The target is an addiction module antitoxin from Pseudomonadota.

Target sequence: MSVRLSKPDLDSLTGVDEVISRGDRTAYLGLIQRIIADPWGETAETVIKLYRRRVETDDPEFHAAPQYEAAYRLVQALRELR

Starting nanobody, numbered sequentially along the chain: QVQLVESGGGLVQAGGSLRLSCAASGSISNALFLGWYRQAPGKERELVAAIILLGTIIYADSVKGRFTISRDNAKNTVYLQMNSLKPEDTAVYYCNFDDLDVFRNPTGKYYYWGKGTPVTVSS

In silico complex, binder last:
């Protein structure tokens, strides 16, 4: 179920997790813009933490949500150049 | 599934130019990431240039001012214009496409790599 997020807290693990797992397209684009602006910042670090937790978990719901991997891949690519 | 086919590589003298193309079998208009990577023998693959959603273009410092990335959404093709080539640019060049709309592929396939096109720059 998608939840409308009027002002997600991209400075917290829970807020980033809600955007990736349950956010609409607009919320996800907001997260992507934050990563582009600061690929070494806290939001990008949180994306890495969330992705690594999913790789370690046996939860089929989170394992089947490739939005975590897509955000992680973007962080890694941007960090390679910056 | 999307297939990516690179072309335009070859042997060129230092100071010369090449234009690489990456033709996609599906739409690239909603790409999160469209990029060119390269891998020289014995080295790790490295990002060269990318177009990111919202139109941001980034380049590796080693190619800034010499290489230009562009795209033609109508032809589902991404380009890398390489000018003032140096022997250090010798590598296999790969294109990469990450589809923003991962919801259209619920089975999880959203990123794609080409097979590569080799570029050799001689002294």
């Amino acid at each position: 179920m998608s939840v409308r997020l009027s002002k997600p807290d991209l400075d917290s693990l829970t807020g980033v997790d809600e955007v990736i797992s349950r956010g609409d397209r607009t919320a996800y684009l907001g997260l992507i813009q934050r990563i582009i602006a600061d690929p070494w910042g806290e939001t990008a670090e949180t994306v890495i933490k969330l992705y690594r937790r999913r790789v370690e978990t046996d939860d089929p719901e989170f394992h089947a949500a490739p939005q975590y991997e897509a955000a992680y891949r973007l962080v890694q690519a941007l960090r390679e150049l910056r | 599934q999307v297939q990516l086919v690179e072309s335009g590589g070859g042997l060129v003298q230092a100071g010369g130019s090449l234009r690489l193309s990456c033709a996609a079998s599906g739409s690239i208009s909603n790409a999160l990431f469209l990029g060119w990577y390269r891998q020289a023998p014995g080295k790790e693959r490295e990002l060269v240039a990318a177009i990111i959603l919202l139109g941001t273009i980034i380049y590796a410092d080693s190619v800034k001012g010499r290489f230009t990335i562009s795209r033609d959404n109508a032809k589902n093709t991404v380009y890398l214009q390489m000018n003032s080539l140096k022997p250090e640019d010798t590598a296999v060049y790969y294109c990469n496409f990450d589809d923003l709309d991962v919801f259209r592929n619920p089975t999880g396939k959203y990123y794609y790599w080409g097979k590569g096109t080799p570029v050799t720059v001689s002294s």

All structures and binding outcomes described here come from computation, not from measurement.

Problem: What does the substitution I58K, in the binder's CDR2, do to the starting design?

Solution: It is predicted to stabilize the complex greatly. Ile58 rests against the target's Leu81, whereas Lys58 reaches Leu78 as well. The binder's Leu47 also gains contact with the target's Glu80, and its Thr56 with Ile36. Lysine's long, flexible hydrocarbon stem may fit these leucines better than isoleucine, which branches next to the backbone. This mutant becomes the template, the design on which further substitutions are made.

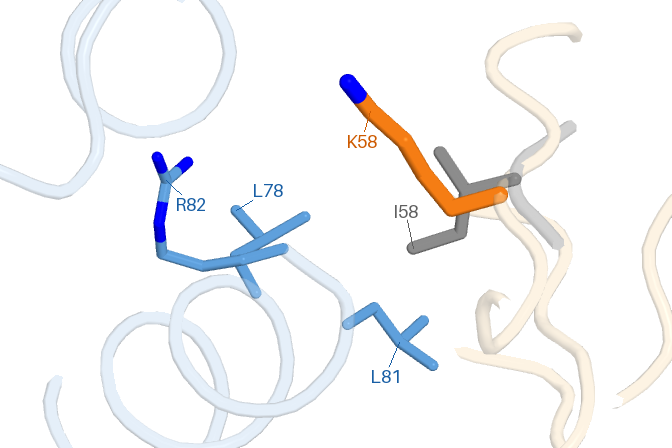
I58K beside the target's Leu78, Leu81 and Arg82, with the old side chain in gray, the new one in orange and target residues in blue. Only one of the repeated predictions is pictured each time, with dashes for its possible hydrogen bonds; the text follows the consensus of the predictions, so the two can differ.

Problem: How does the template respond to F33S in CDR1?

Solution: Predicted affinity is much lower. Phe33 lies against Ala77 on a target helix, while Ser33 makes no lasting contact. A small polar side chain probably leaves this nonpolar patch uncovered. The template keeps Phe33.

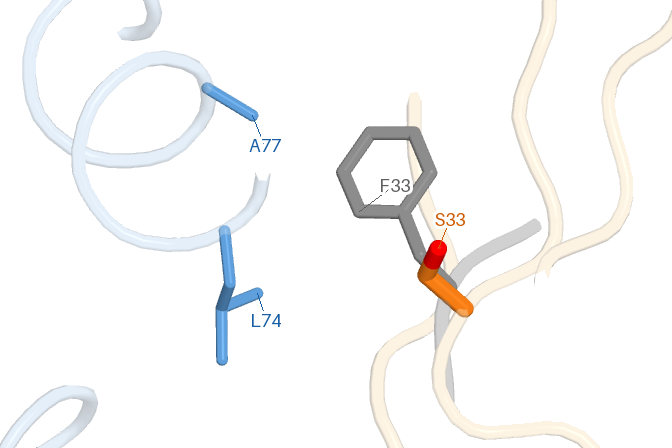
F33S with the target's Leu74 and Ala77.

Problem: What follows from combining T56S in CDR2 with Y110L in CDR3?

Solution: The pair is predicted to destabilize the complex severely. Tyr110 covers the target's Pro66, Glu69, Ala70 and Arg73, and hydrogen-bonds to Glu69 and the Ala70 backbone. Leu110 retains only the packing against Pro66 and Glu69. Ser56, lacking threonine's methyl group, hardly reaches the target's Ile36, and the binder's Leu53 loses Ile32. Both substitutions shrink the contact surface, so neither can be blamed alone, and neither is kept.

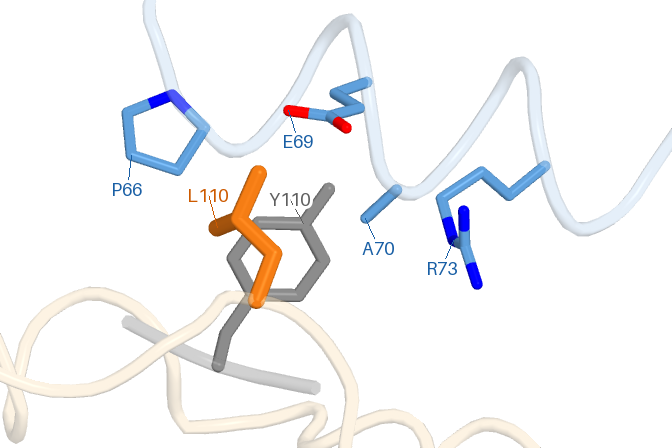
Y110L with the target's Pro66, Glu69, Ala70 and Arg73.

Problem: How does a mutant with K58R in CDR2 and Y110D in CDR3 compare with the template?

Solution: Its predicted affinity is far lower. Asp110 only grazes the target's Pro66 and Arg73, giving up the tyrosine's packing and hydrogen bonds. Arg58 holds the target's Leu81 but not Leu78, and the binder's Leu47 loses its packing and backbone hydrogen bond with Glu80. A short carboxylate seems a poor replacement for a broad ring, especially near the target's acidic Glu69, although this mutant cannot separate the two effects. The template stands.

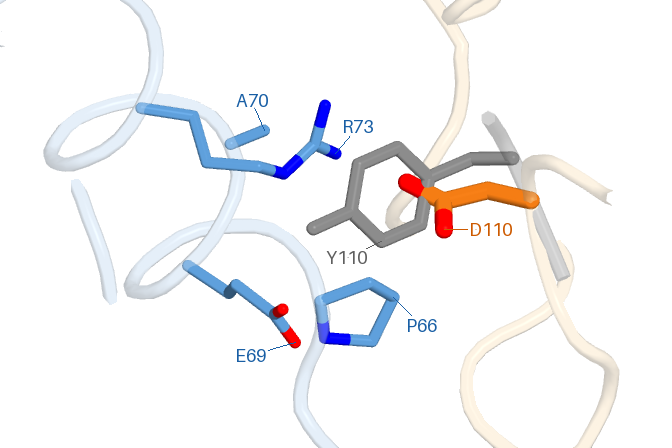
Y110D with the target's Pro66, Glu69, Ala70 and Arg73.

Problem: What happens when K58M in CDR2 is paired with D98W in CDR3?

Solution: Predicted affinity is essentially unchanged. Met58 keeps the target's Leu78 and Leu81 and adds Arg82. Trp98 trades the aspartate's salt bridge to the target's Arg73 for packing against Arg73 and Leu74. The binder's Tyr110 and Tyr111 gain hydrogen bonds to Arg73, while Tyr110 stops packing against it and Glu69. Gains and losses may cancel, and the pair is not carried forward.

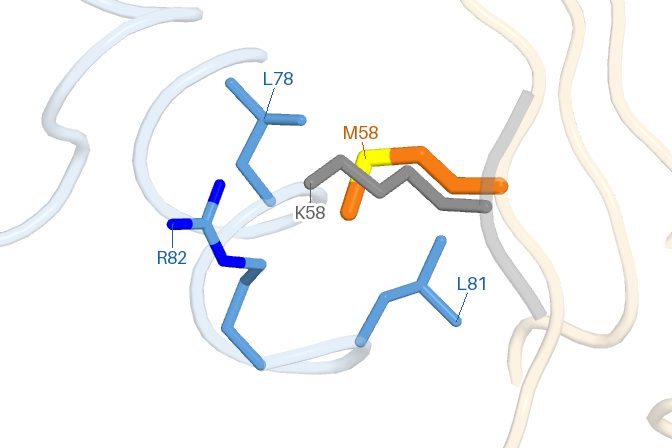
K58M with the target's Leu78, Leu81 and Arg82.

Problem: What is the effect of L32N in CDR1 together with L100I in CDR3?

Solution: A large destabilization of the complex is predicted. Asn32 still meets the target's Ile32, but now sets a polar amide against a hydrocarbon. Ile100 keeps the target's Arg25 and exchanges Leu29 for Tyr28. Farther away, the binder's Lys58 and Tyr59 pick up Arg82, while its Leu47 loses Glu80 and its Thr56 loses Ile36. The binder appears to shift as a whole, and either substitution could be responsible. Both leucines stay.

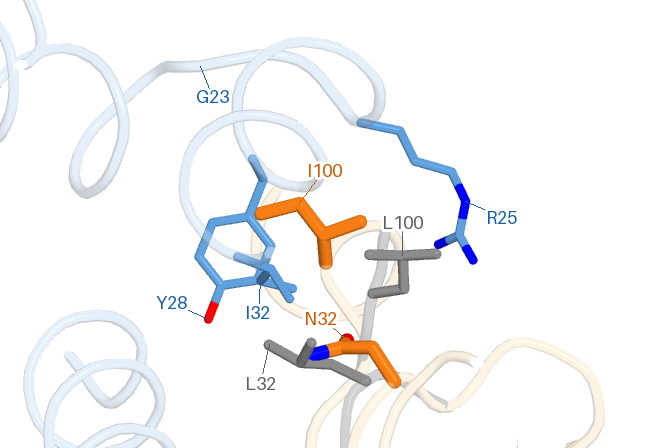
L100I and L32N, with the old binder laid onto the new pose, near the target's Gly23, Arg25, Tyr28 and Ile32.

Problem: Does N105Q in CDR3 alter predicted binding?

Solution: Predicted affinity stays about level. Neither Asn105 nor Gln105 makes a persistent contact with the target, so lengthening the side chain probably has little to act on. The template retains Asn105.

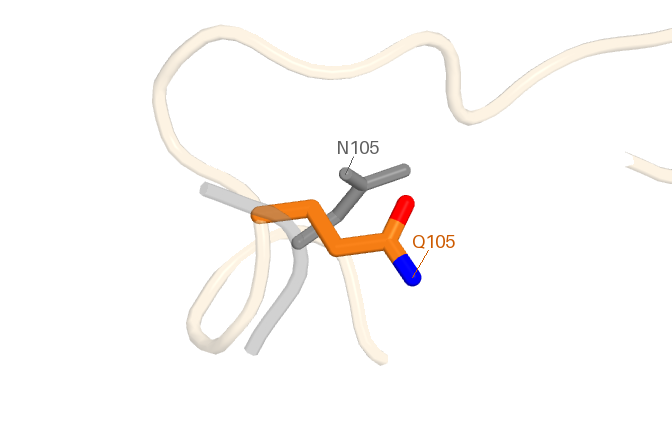
N105Q, with no target residue near enough to be drawn.

Problem: How does the complex fare with F103I in CDR3?

Solution: Its predicted stability hardly moves. Phe103 touches the target's Tyr28 and Gln67, and Ile103 only Tyr28. The binder's Pro106 gains contact with Pro66, while its Asp101 loses a salt bridge to Arg25. The ring at 103 seems dispensable, but the substitution offers no advantage and is dropped.

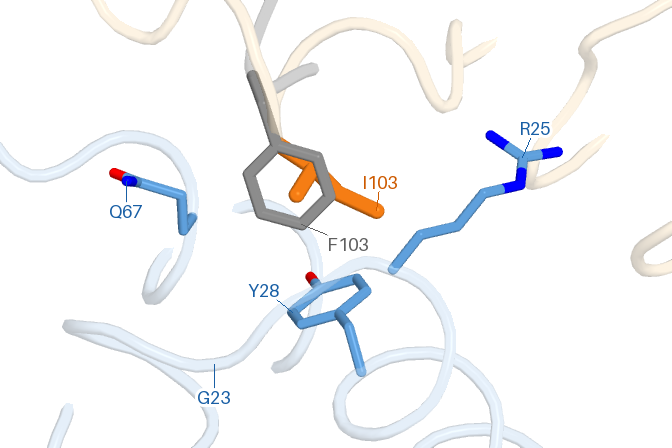
F103I with the target's Gly23, Arg25, Tyr28 and Gln67.

Problem: What do N96K and G108W, both in CDR3, do together?

Solution: They are predicted to destabilize the complex. Asn96 only skirts the target's Arg73, and Lys96 puts a positive charge close to that positive side chain. The binder's Asp98 loses its salt bridge there. Its Tyr110 gains a hydrogen bond to Arg73 but loses packing on it, along with the hydrogen bond to Glu69. Trp108, for all its bulk, merely brushes the target's His63 and Pro66, much as the glycine brushed Pro66. Charge repulsion is a plausible cause, though replacing a flexible glycine could also matter. Neither is adopted.

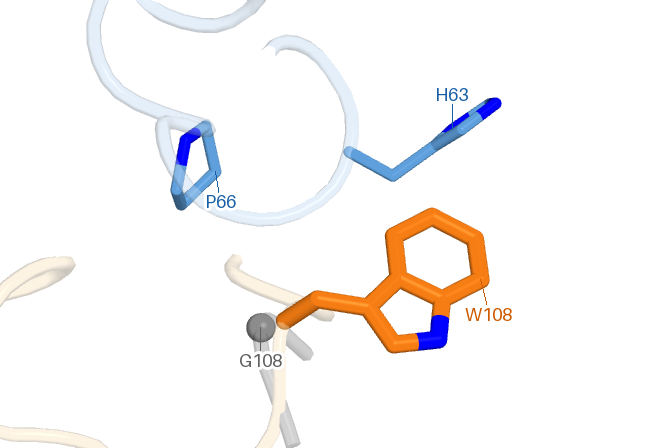
G108W with the target's His63 and Pro66.

Problem: What results from I52R in CDR2 plus Y110R in CDR3?

Solution: Predicted affinity falls sharply. The mutant cannot be placed reliably on the target, so its contacts are unknown. In the template, Ile52 nestles among the target's Ile36, Leu74 and Leu78, and Tyr110 lies against Arg73. Arginines would presumably bring charge into a hydrophobic cluster at one site and next to a like charge at the other. The template is unchanged.

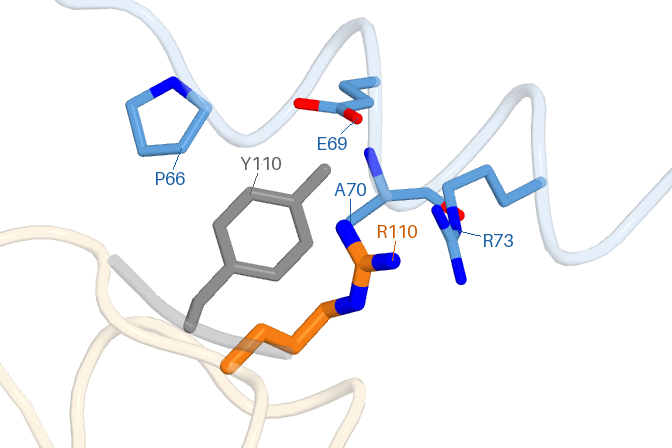
Y110R with the target's Pro66, Glu69, Ala70 and Arg73.

Problem: What does G55E in CDR2 do in combination with Y110F in CDR3?

Solution: This mutant is predicted to stabilize the complex. Phe110 loses the tyrosine's hydrogen bonds yet still covers the target's Pro66, Glu69, Ala70 and Arg73, suggesting that the ring matters more than the hydroxyl. Glu55 lightly touches the target's Gln33, where glycine had no stable contact. The binder's Leu53 also gains Gln33, while its Asp101 loses the salt bridge to Arg25. The gain cannot be assigned to either substitution alone, and both enter the template.

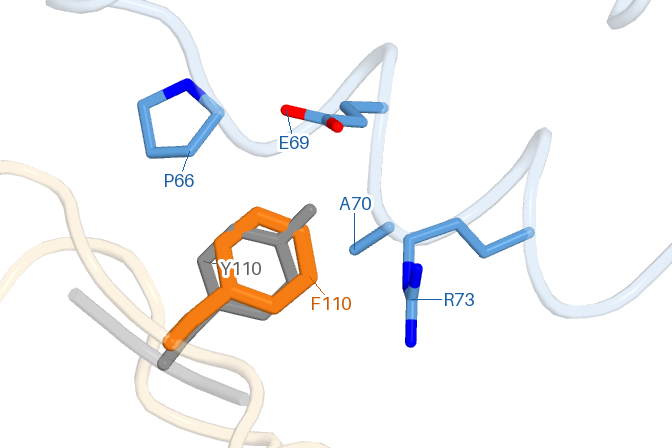
Y110F with the target's Pro66, Glu69, Ala70 and Arg73.

Problem: How does this template respond to K58I in CDR2 with V102Y in CDR3?

Solution: Predicted affinity is lower. Ile58 contacts the target's Leu81, as Lys58 does in this template. Tyr102 keeps the valine's contacts with the target's Pro66 and Gln67, adds Ala70 and hydrogen-bonds to Tyr28. The contacts do not explain the decline. The return to isoleucine is a suspect, given the first mutant, but Tyr102 is not tested alone. Both are discarded.

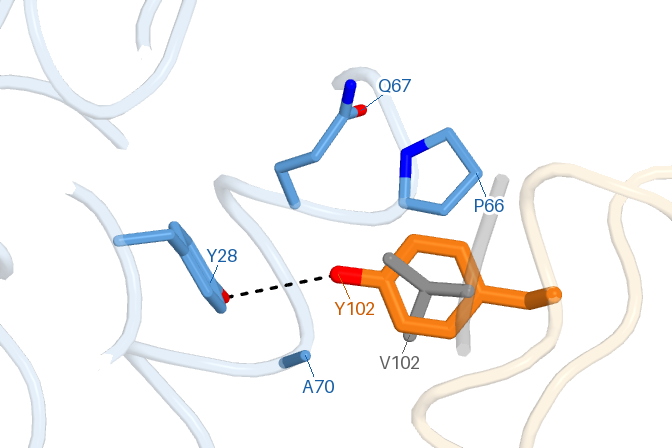
V102Y with the target's Tyr28, Pro66, Gln67 and Ala70.

Problem: What is the effect of F103Y in CDR3?

Solution: No appreciable change in affinity is predicted. Either ring leans on the target's Gln67, and the added hydroxyl finds no hydrogen-bond partner on the target. Together with F103I, this suggests a tolerant position. Phe103 remains.

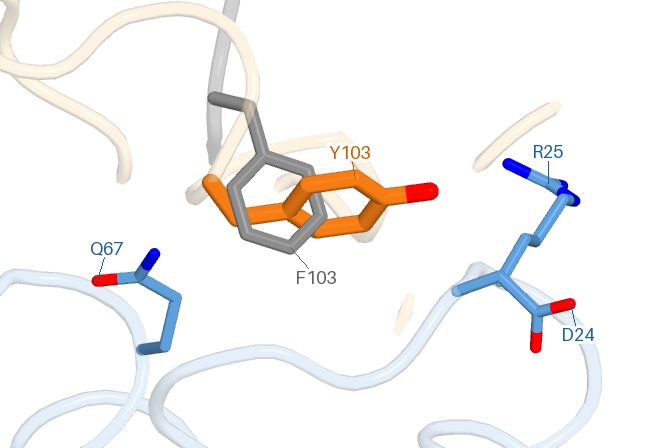
F103Y with the target's Asp24, Arg25 and Gln67.

Problem: How does F33I in CDR1 compare with the template?

Solution: The complex is predicted to be about equally stable. Phe33 here contacts the target's Leu74 and Ala77, and Ile33 keeps Leu74. The binder's Leu32 gains Leu74 and its Tyr111 hydrogen-bonds to Glu69, while its Leu53 loses Gln33 and its Leu100 loses Arg25. Set beside F33S, this implies that the site needs hydrophobic bulk, not necessarily a ring. The template keeps Phe33.

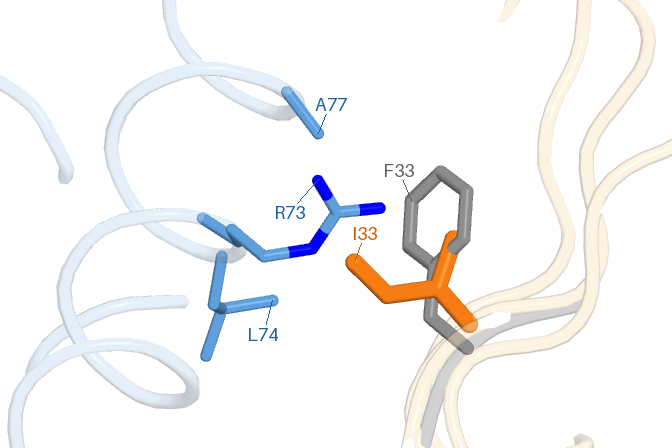
F33I with the target's Arg73, Leu74 and Ala77.

Problem: What does K58L in CDR2 do?

Solution: It leaves predicted affinity much as it was. Leu58 preserves the contact with the target's Leu81 and adds Arg82, while the binder's Leu53 loses Gln33. Since an uncharged residue serves equally well, lysine's advantage over isoleucine probably lies in shape rather than charge. Lys58 stays.

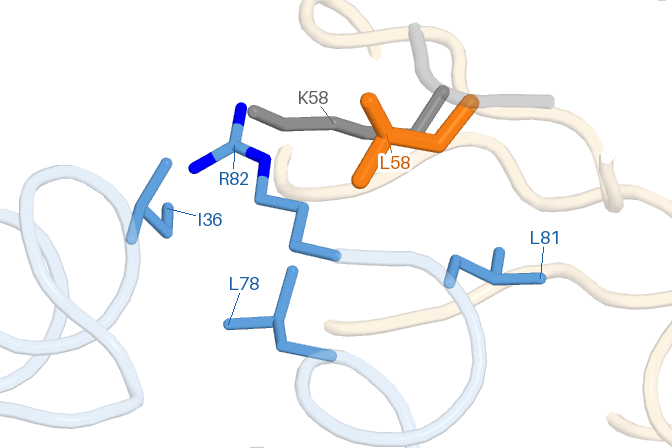
K58L with the target's Ile36, Leu78, Leu81 and Arg82.

Problem: What happens with K58R in CDR2 on its own?

Solution: Predicted affinity matches the template's fairly closely. Arg58 makes only glancing contact with the target's Ile36, Leu78 and Leu81, so close packing on Leu81 cannot be the whole explanation at this position. The result also points to Y110D as the main liability in the earlier pair, though the template has since changed. Arginine is not adopted.

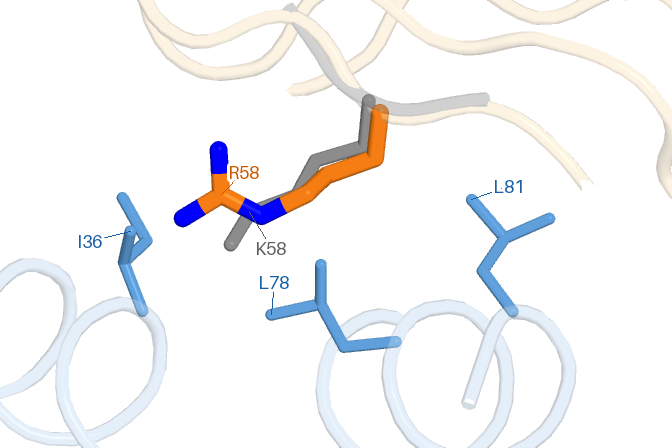
K58R with the target's Ile36, Leu78 and Leu81.

Problem: How does D98S in CDR3 affect the complex?

Solution: Destabilization is predicted. Asp98 forms a salt bridge with the target's Arg73, whereas Ser98 has no sustained contact. The binder's Asp101 regains its salt bridge to Arg25, and its Leu53 loses Gln33. Unlike the tryptophan tried alongside K58M, serine offers no packing in exchange for the lost charge pair, which may explain the difference. Asp98 is retained.

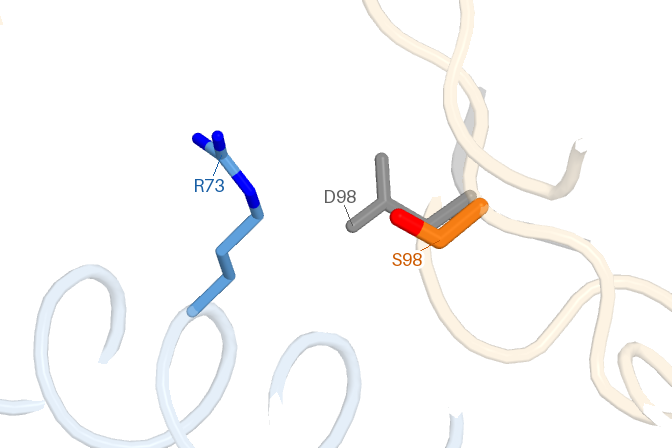
D98S with the target's Arg73.

Problem: What is the outcome of L53M in CDR2?

Solution: The mutant has lower predicted affinity. Leu53 spans the target's Leu29, Ile32, Gln33 and Ile36, while Met53 reaches only Leu29 and Ile32. The binder's Lys58 also loses Leu81, and its Leu100 loses Tyr28. Leucine's forked tip probably fills this helical surface better than a slender methionine. The template keeps Leu53.

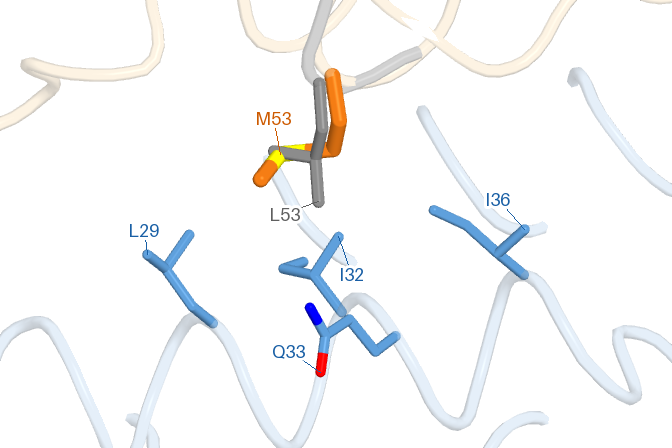
L53M with the target's Leu29, Ile32, Gln33 and Ile36.

The best design overall carries I58K, G55E and Y110F. Its interface is modelled with confidence, and its predicted affinity is far higher than that of the starting nanobody.

Final sequence: QVQLVESGGGLVQAGGSLRLSCAASGSISNALFLGWYRQAPGKERELVAAIILLETIKYADSVKGRFTISRDNAKNTVYLQMNSLKPEDTAVYYCNFDDLDVFRNPTGKFYYWGKGTPVTVSS

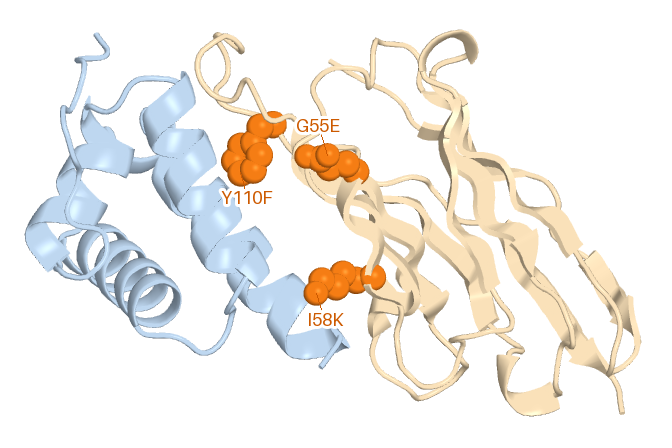
The final complex, with the target in pale blue, the binder in pale orange and the side chains that differ from the start as orange spheres.

For this target, the predictions favor broad nonpolar coverage of its helices. The binder's Ile52 and Leu53 cover the target surface running through Leu29, Ile32, Ile36, Leu74 and Leu78, with Leu32, Thr56 and Leu100 alongside, while framework Leu47 meets the target's Ala77, Glu80 and Leu81. Among these binder residues, only Leu53 is tested alone, and it does better than methionine. Binder position 33 needs a sizeable hydrophobic side chain, such as phenylalanine or isoleucine. At binder position 58, near the target's Leu81, lysine, leucine and arginine do comparably, and the predictions disfavor isoleucine.

Around the target's Arg73, the predictions favor an aromatic ring at binder position 110, with no need for a hydroxyl, and a residue at 98 that engages the arginine, as aspartate does. Binder positions 103 and 105 tolerate the changes tried, and Glu55 is supported only in company with Phe110. Serine at 33 or 98 is best avoided. So too, on the less direct evidence of paired substitutions, are a nonaromatic residue at 110, positive charge near the target's Arg73, and polar or charged groups at 32 and 52.